# Reading a Phage Tail Protein Surface Through Its Binder's Side Chains

## The surface and the starting binder

The target is the phage tail assembly protein from Neisseriaceae, or possibly one domain of it. The binder, a 92-residue helical miniprotein, covers a small patch of mixed character. One side is a turn and strand running from Ala28 through Asp29 and Gly30 to Thr31. Beside it lies the stretch Arg68, Leu69 and Val70, leading into a helix with the acidic Glu72 and Asp73. The patch therefore offers negative charge, one prominent positive charge and some greasy surface.

Every structure and binding effect described here was computed, not measured, and may be wrong.

Target sequence: MAQNEAQKLQENLGVNKVIELFCPVVLADGTRLESVTMRRAKVGDLRAVSHFEGEAAQEIAMLARLCRLVPEDLEDLDLCDYRQLQEFFRTCTEPPVAAGR

Starting binder sequence: SNSEEKAERKFQIILRLTKNSKKLKYILRRIAVSEDDSEEELLKRLEEILEIAKKKGDKKLVKFIEVLISFLEIMGKEKLIAAIKEILEEAQ

Folding the sequences together gives this model.
Amino acid sequence: MAQNEAQKLQENLGVNKVIELFCPVVLADGTRLESVTMRRAKVGDLRAVSHFEGEAAQEIAMLARLCRLVPEDLEDLDLCDYRQLQEFFRTCTEPPVAAGR
Amino acid sequence: SNSEEKAERKFQIILRLTKNSKKLKYILRRIAVSEDDSEEELLKRLEEILEIAKKKGDKKLVKFIEVLISFLEIMGKEKLIAAIKEILEEAQ
């Protein structure tokens, strides 16, 4: 079974969002990150990041987790792109909506 | 089996190479957090890193990625992920 078909279904149902970065970055492994795919947060994710000290560190760890990245990957993002991740995360307390806005 | 012996040798190489390298540990951590990616997607990422490493002449990284790909081919994604998690716990 193709994982791409399941991923497309999730995106169409509004579960995941592909976010294009305005300011792509080069990751520590040398690869280029031009977009991220964020999944919606669940209660378990809140617990998973609760051990980080401070609200900023917990937020960075949460957003990285939802993007399948490590926290260090987000530290070099332009703030305009970090804000895009925050915007998606803010919507996670609302029901899923169709992808589009 | 002979495949398991080859995989064990490759596991030991991975462990040794990551012991004092933040970059190699980073690569392992990225694989671990992307556990839901398909084996094909993982292989694509490893091959991309390998090409970059070859162009830069980073021989240690080339060897590391080649060993990861070989382990993946021998044992599959699930066993590679389990091995990586074990290595990351020991490297703390």
């Amino acid at each position: 079974m193709a994982q791409n078909e399941a991923q497309k279904l999730q995106e169409n149902l509004g579960v995941n969002k592909v976010i294009e970065l305005f300011c792509p970055v080069v990751l520590a492994d040398g690869t280029r990150l031009e977009s991220v795919t964020m999944r919606r947060a669940k209660v378990g994710d809140l617990r998973a990041v609760s051990h980080f000290e401070g609200e900023a560190a917990q937020e960075i760890a949460m957003l990285a987790r939802l993007c399948r990245l490590v926290p260090e990957d987000l530290e070099d993002l332009d703030l305009c792109d970090y804000r895009q991740l925050q915007e998606f995360f803010r919507t996670c307390t609302e029901p899923p909506v169709a992808a589009g806005r | 089996s002979n495949s398991e012996e080859k995989a064990e040798r490759k596991f030991q190489i991975i462990l040794r190479l990551t012991k004092n390298s933040k970059k190699l540990k980073y690569i392992l951590r990225r694989i671990a957090v992307s556990e839901d990616d398909s084996e094909e997607e993982l292989l694509k990422r490893l091959e991309e890193i390998l090409e970059i490493a070859k162009k830069k002449g980073d021989k240690k990284l080339v060897k590391f990625i080649e060993v990861l790909i070989s382990f993946l081919e021998i044992m599959g994604k699930e066993k590679l992920i389990a091995a990586i998690k074990e290595i990351l716990e020991e490297a703390q």

In the starting design, helix 2 of the binder supplied Tyr26, Ile27, Arg29, Arg30 and Val33, while helix 3 supplied Glu48, Ile49 and Ile52. Each trial changed two residues of the current lead, which at first was this starting design.

## Helix 2 and the loop after it

Trial 1 carried R30V in helix 2 and D37S in the following loop. The variant's grip on the target was predicted to be far looser than before, so the starting design remained the lead. Arg30 had lain against the target's Leu69, and Asp37 had only grazed Arg68. The model could not settle on a docked position for the variant, so its new contacts are unknown. Both mutations removed a charge, which may have hurt, but the pair cannot be separated.

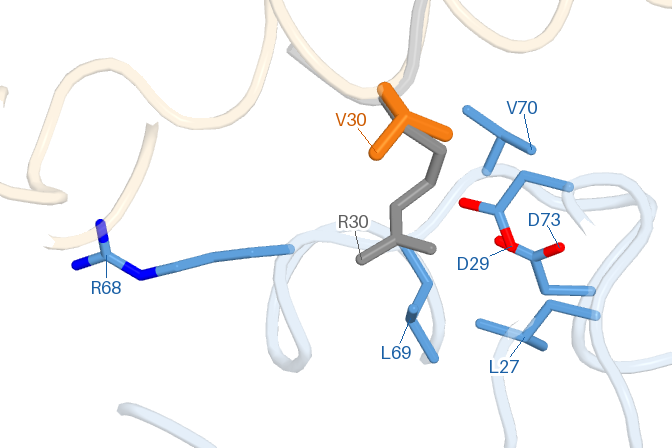
R30V, with the old side chain in gray, the new one in orange and target residues Leu27, Asp29, Arg68, Leu69, Val70 and Asp73 in blue, laid onto the earlier design's pose. The close-ups each come from a single predicted structure, whose polar contacts are dashed; some don't hold up in repeat predictions, and the text doesn't count them.

Trial 2 carried R30H and D36E. Together they seemed to diminish predicted affinity severely, and the lead was kept. His30 still touched the target's Leu69 and even gained a hydrogen bond to Asp73, while Glu36, like Asp36, only brushed Arg68. The contacts do not explain so large a drop. One possibility is that histidine, shorter and mostly uncharged, was a poor stand-in for arginine beside this acidic patch.

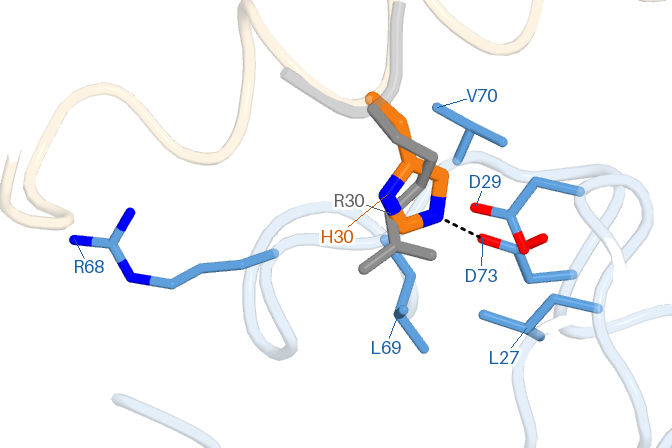
R30H beside target residues Leu27, Asp29, Arg68, Leu69, Val70 and Asp73.

## Helix 2 and helix 3 side by side

Trial 3 carried R29Y in helix 2 and I49K in helix 3. The variant showed greatly reduced predicted binding, and the lead did not change. Arg29 had formed a salt bridge with the target's Glu72, and Ile49 had rested on Asp29. No reliable docked position emerged for the new pair. Tyrosine is uncharged and cannot replace a salt bridge, which is a likely part of the loss, though I49K may have contributed.

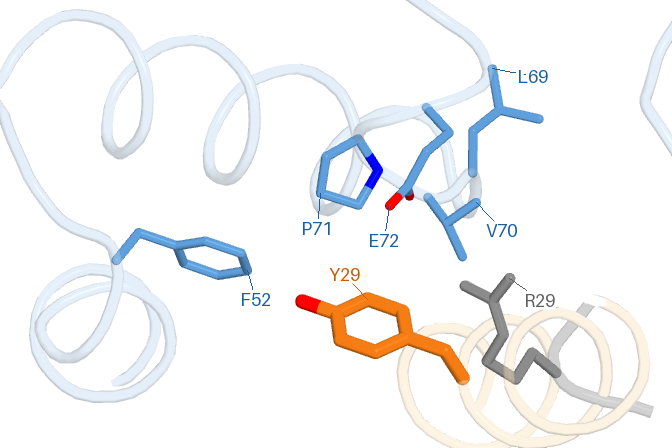
R29Y beside target residues Phe52, Leu69, Val70, Pro71 and Glu72.

Trial 4 carried V33I and E48M. For this variant, we'd expect binding to be far weaker than the current lead's, so it was set aside. Ile33 kept the target's Arg68 and Leu69 but lost Val70. Met48 still covered Thr31, and the unchanged Ile52 lost Gly30. The extra bulk of isoleucine and methionine may have disturbed a close fit, but these modest contact changes do not account for the size of the drop.

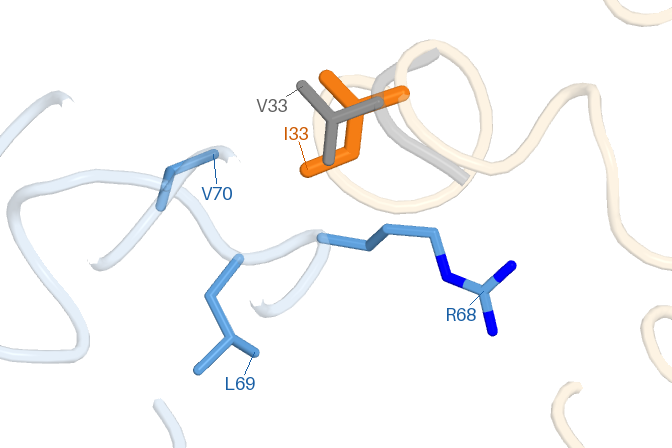
V33I beside target residues Arg68, Leu69 and Val70.

Trial 5 carried R30Y and D36W. The variant's grip on the target was predicted to be far looser than before, and the lead stood. Arg30 had covered Leu69, and Asp36 had lightly touched Arg68. With two aromatic residues in their place, the model found no dependable docking. Both mutations swapped charge for an aromatic ring, a plausible mismatch with this charged patch, but their shares of the loss are unknown.

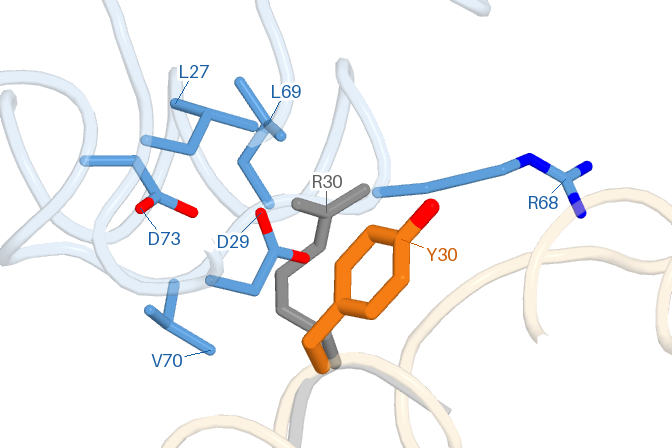
R30Y beside target residues Leu27, Asp29, Arg68, Leu69, Val70 and Asp73, laid onto the earlier design's pose.

## Helix 3 and the loop before it

Trial 6 carried S38H in the loop and I52Q in helix 3. The pair seemed to diminish predicted affinity by a large margin, and the lead was retained. Position 38 had no steady contact with the target before or after. Ile52 had sat against Gly30 and Thr31, whereas Gln52 only skimmed Gly30. New contacts from Arg29 to Val70 and from Ser34 to Arg68 did not make up for it. Polar glutamine probably suited this spot less well than a greasy side chain.

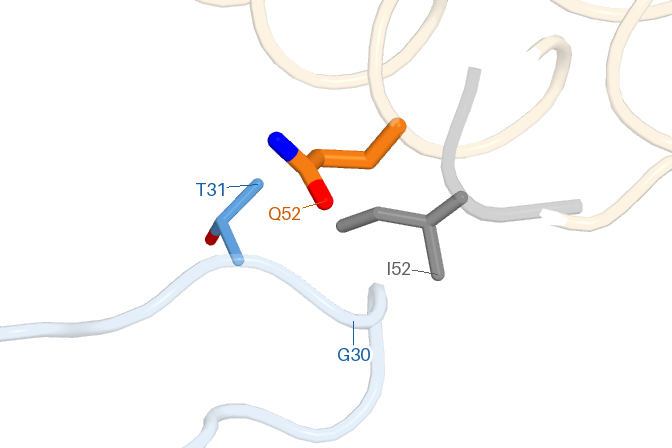
I52Q beside target residues Gly30 and Thr31.

Trial 7 carried S38N and I52L. The variant showed reduced predicted binding, a clear loss though not among the largest, and the lead held its place. Asn38 made no steady contact, as with Ser38. Leu52 kept the target's Thr31 but gave up Gly30. Leucine is as greasy as isoleucine but differently branched, so shape may have mattered here.

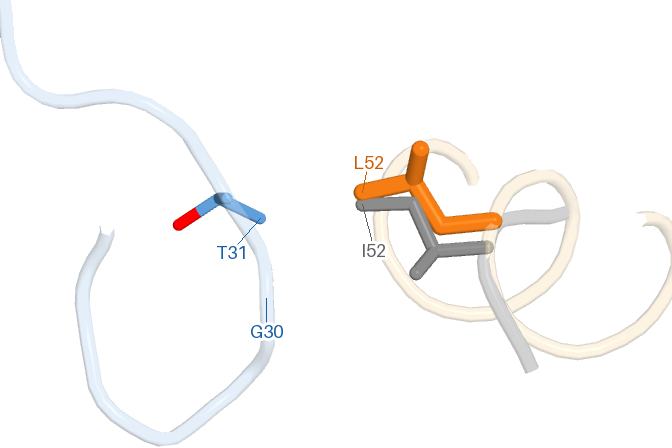
I52L beside target residues Gly30 and Thr31.

Trial 8 carried S38Y and K60D, the latter in helix 4. For this variant, we'd expect binding to be about on par with the current lead's, and the lead was not replaced. Neither position steadily touched the target before or after mutation. That fits the small effect, even though one mutation added a large ring and the other reversed a charge.

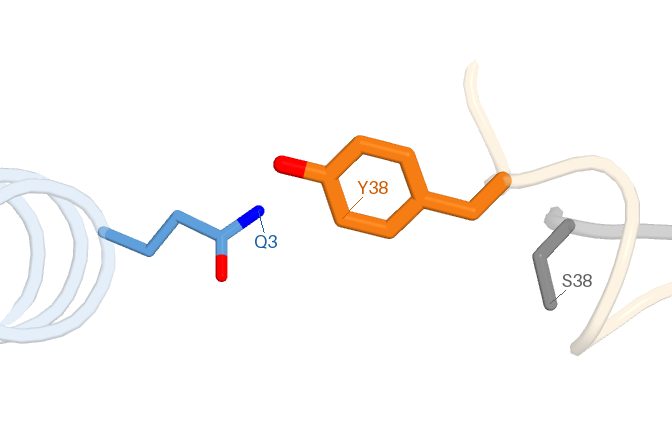
S38Y, with target residue Gln3.

## The middle of helices 2 and 3

Trial 9 carried R30S and V33T, both in helix 2. The variant's grip on the target was predicted to be much looser than before, leaving the lead as it was. Arg30 had covered Leu69, and Val33 had nestled against Arg68, Leu69 and Val70. The replacements gave no trustworthy docked position. Both are small and polar, so the helix probably lost greasy contact as well as charge, but the two effects cannot be told apart.

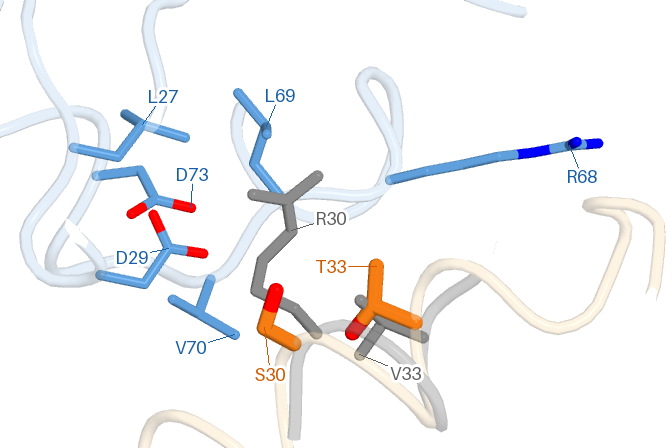
R30S and V33T beside target residues Leu27, Asp29, Arg68, Leu69, Val70 and Asp73.

Trial 10 carried E48L and I49A, neighbors in helix 3. Together they seemed to diminish predicted affinity heavily, and the lead stayed. Glu48 had lain over Thr31 and Ile49 over Asp29. The variant's docking was too uncertain to read. Alanine offers much less surface than isoleucine, which may have weakened the hold near Asp29, while the effect of E48L remains unresolved.

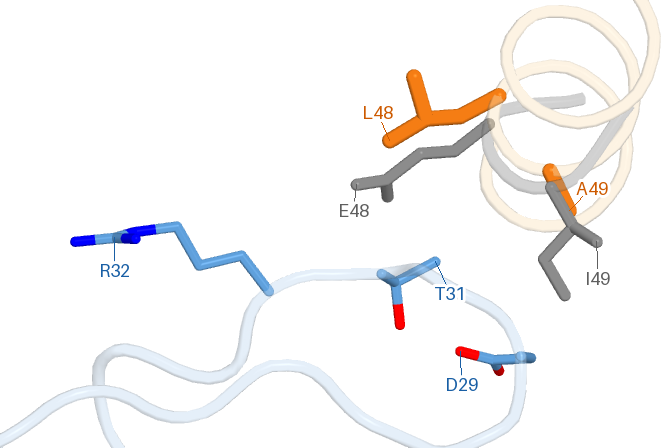
E48L and I49A beside target residues Asp29, Thr31 and Arg32, laid onto the earlier design's pose.

Trial 11 carried R30Y again, this time with E48R. The variant showed greatly reduced predicted binding, so the lead was unchanged. The contacts from Arg30 to Leu69 and from Glu48 to Thr31 could not be traced in the variant, whose position was unsettled. R30Y had now accompanied two large losses with different partners. That makes it a suspect, but it was never tested alone.

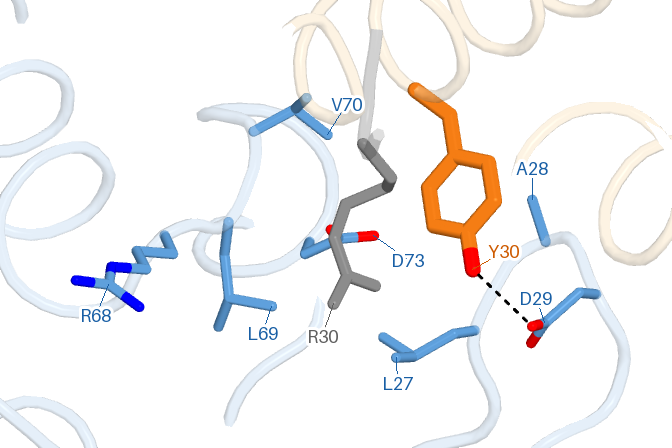
R30Y beside target residues Leu27, Ala28, Asp29, Arg68, Leu69, Val70 and Asp73.

Trial 12 carried I49R and I52V. For this variant, we'd expect binding to be stronger than the current lead's, and it became the new lead. Arg49 formed a salt bridge with the target's Asp29, which Ile49 had only rested on. Val52 lost steady contact altogether. The binder also shifted on the surface: Glu35 paired with Arg65 and Asp36 with Arg39, while Ile27 left Asp29 and Glu48 left Thr31. The added opposite-charge pairs plausibly helped, but neither mutation can claim the gain alone.

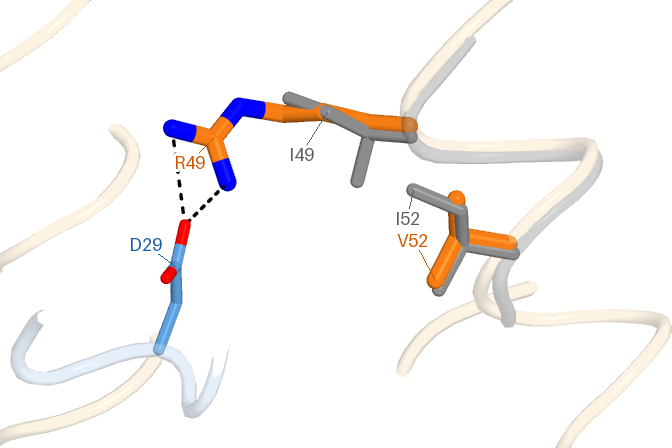
I49R and I52V near target residue Asp29, with the old binder laid onto the new pose.

## Tyr26, the loop and position 49

Trial 13 carried Y26S in helix 2 and R45V in helix 3. The variant's grip on the target was predicted to be far looser than before, so the trial 12 design stayed in the lead. Tyr26 had covered Ala28, Asp29, Val70 and Asp73 and hydrogen-bonded to Asp73. Arg45 had sat near the like-charged Arg68. No clear docking was found for the variant. Serine is far smaller than tyrosine, so the loss of that broad contact is the likelier cause.

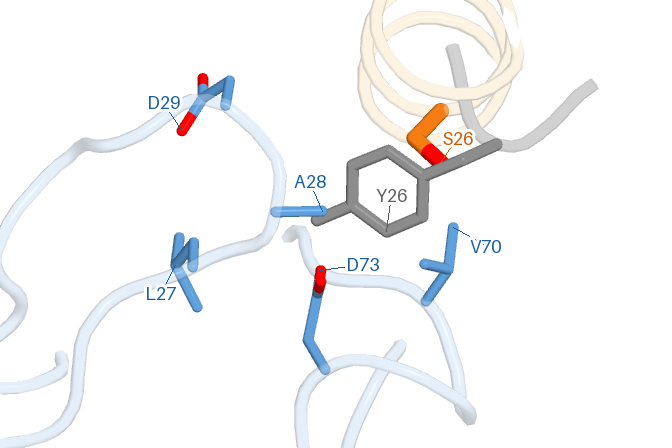
Y26S beside target residues Leu27, Ala28, Asp29, Val70 and Asp73.

Trial 14 carried D37L and R49V. Together they seemed to enhance predicted affinity, and this design became the current lead. Leu37 still covered the target's Arg68 but gave up Asp37's salt bridge to it, which Asp36 now formed instead. Val49 rested on Asp29 in place of Arg49's salt bridge. Ile27 regained Asp29 and Val52 touched Gly30, while the links to Arg65 and Arg39 disappeared. Closer greasy packing may have outweighed the lost charge pairs, but the credit is shared.

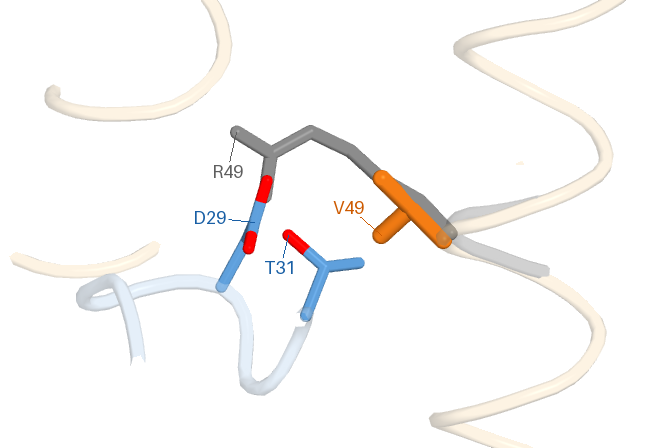
R49V beside target residues Asp29 and Thr31, with the old binder laid onto the new pose.

## Val33, Ser34 and the outlying helices

Trial 15 carried V33A and I69V, the latter in helix 4. The variant showed essentially unchanged predicted binding, and the lead was kept. Ala33 held on to the target's Arg68 but lost Leu69, and Arg30 lost a salt bridge with Asp29. Asp36 gained contact with Arg68, which may have offset part of this. Residue 69 of the binder had no steady contact either way.

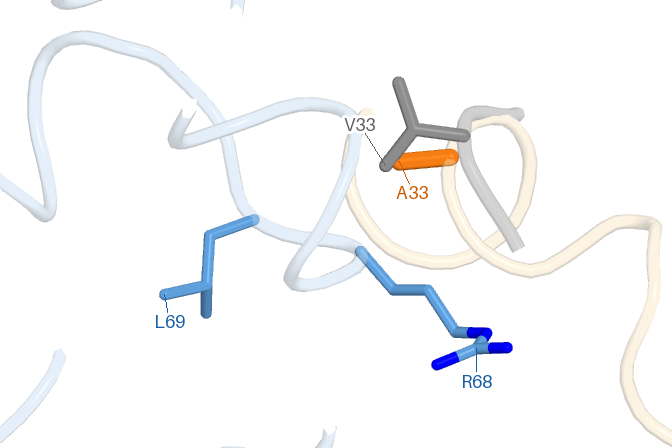
V33A beside target residues Arg68 and Leu69.

Trial 16 carried S34M and A91L, the latter in helix 5. For this variant, we'd expect binding to be about on par with the current lead's, which therefore stayed. Met34 grazed Arg68 just as Ser34 had, and position 91 never steadily met the target. Val33 lost its contact with Leu69, apparently at little cost.

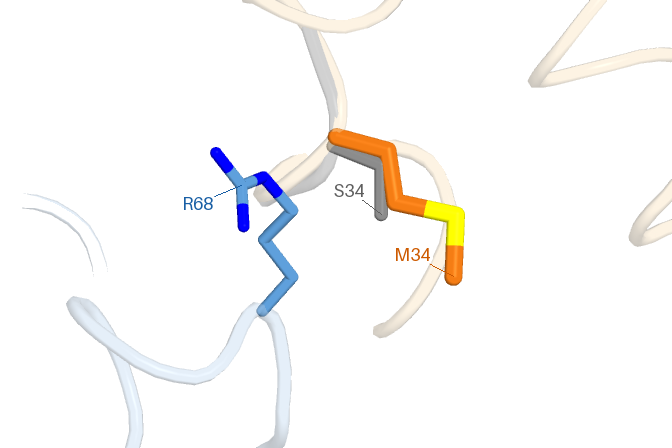
S34M beside target residue Arg68.

## The final design

The overall best was the trial 14 design, which differs from the start by D37L, I49V and I52V. Its predicted binding was far stronger than the starting design's.

Final binder sequence: SNSEEKAERKFQIILRLTKNSKKLKYILRRIAVSEDLSEEELLKRLEEVLEVAKKKGDKKLVKFIEVLISFLEIMGKEKLIAAIKEILEEAQ

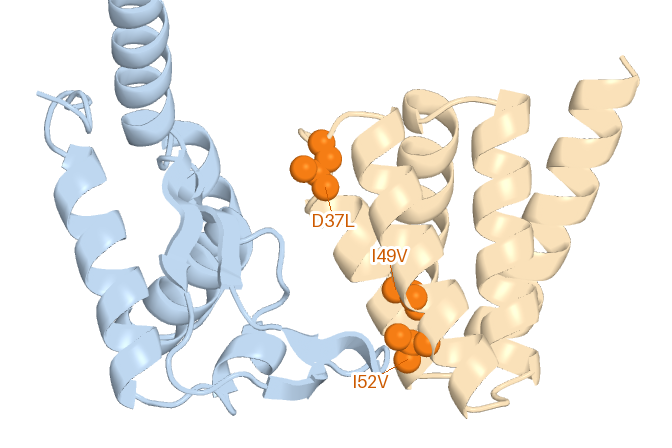
The whole final complex, with the target in pale blue, the binder in pale orange and the side chains that differ from the start as orange spheres.

## What this target wants from a binder

The predictions favor a helix 2 that brings both charge and a broad aromatic side chain. Tyr26 spanned Ala28, Asp29, Val70 and Asp73, and its one replacement, serine, came with a large loss. Arg29 answered Glu72. In the final design Arg30 met Asp29, Leu69 and the backbone of Arg68, and valine, histidine, tyrosine and serine there all accompanied large losses. Keeping both arginines is the safer choice, although no trial isolated either.

Position 33 appears to want a modest greasy side chain: valine served well and alanine was tolerated, while isoleucine and threonine appeared only in weaker pairs. In helix 3, valine at 49 and 52 belonged to the best design. Arginine at 49 also featured in an improvement, so that site is not strictly greasy. Lysine or alanine at 49, and glutamine or leucine at 52, came with losses.

Near Arg68, the favored loop combined acidic Asp36 with greasy Leu37. Positions 34 and 38 seemed forgiving, at least toward methionine and tyrosine respectively. The main things to avoid are trading away the helix 2 arginines, shrinking Tyr26 and placing a polar side chain at 52, with the caution that these mutations were always tested in pairs.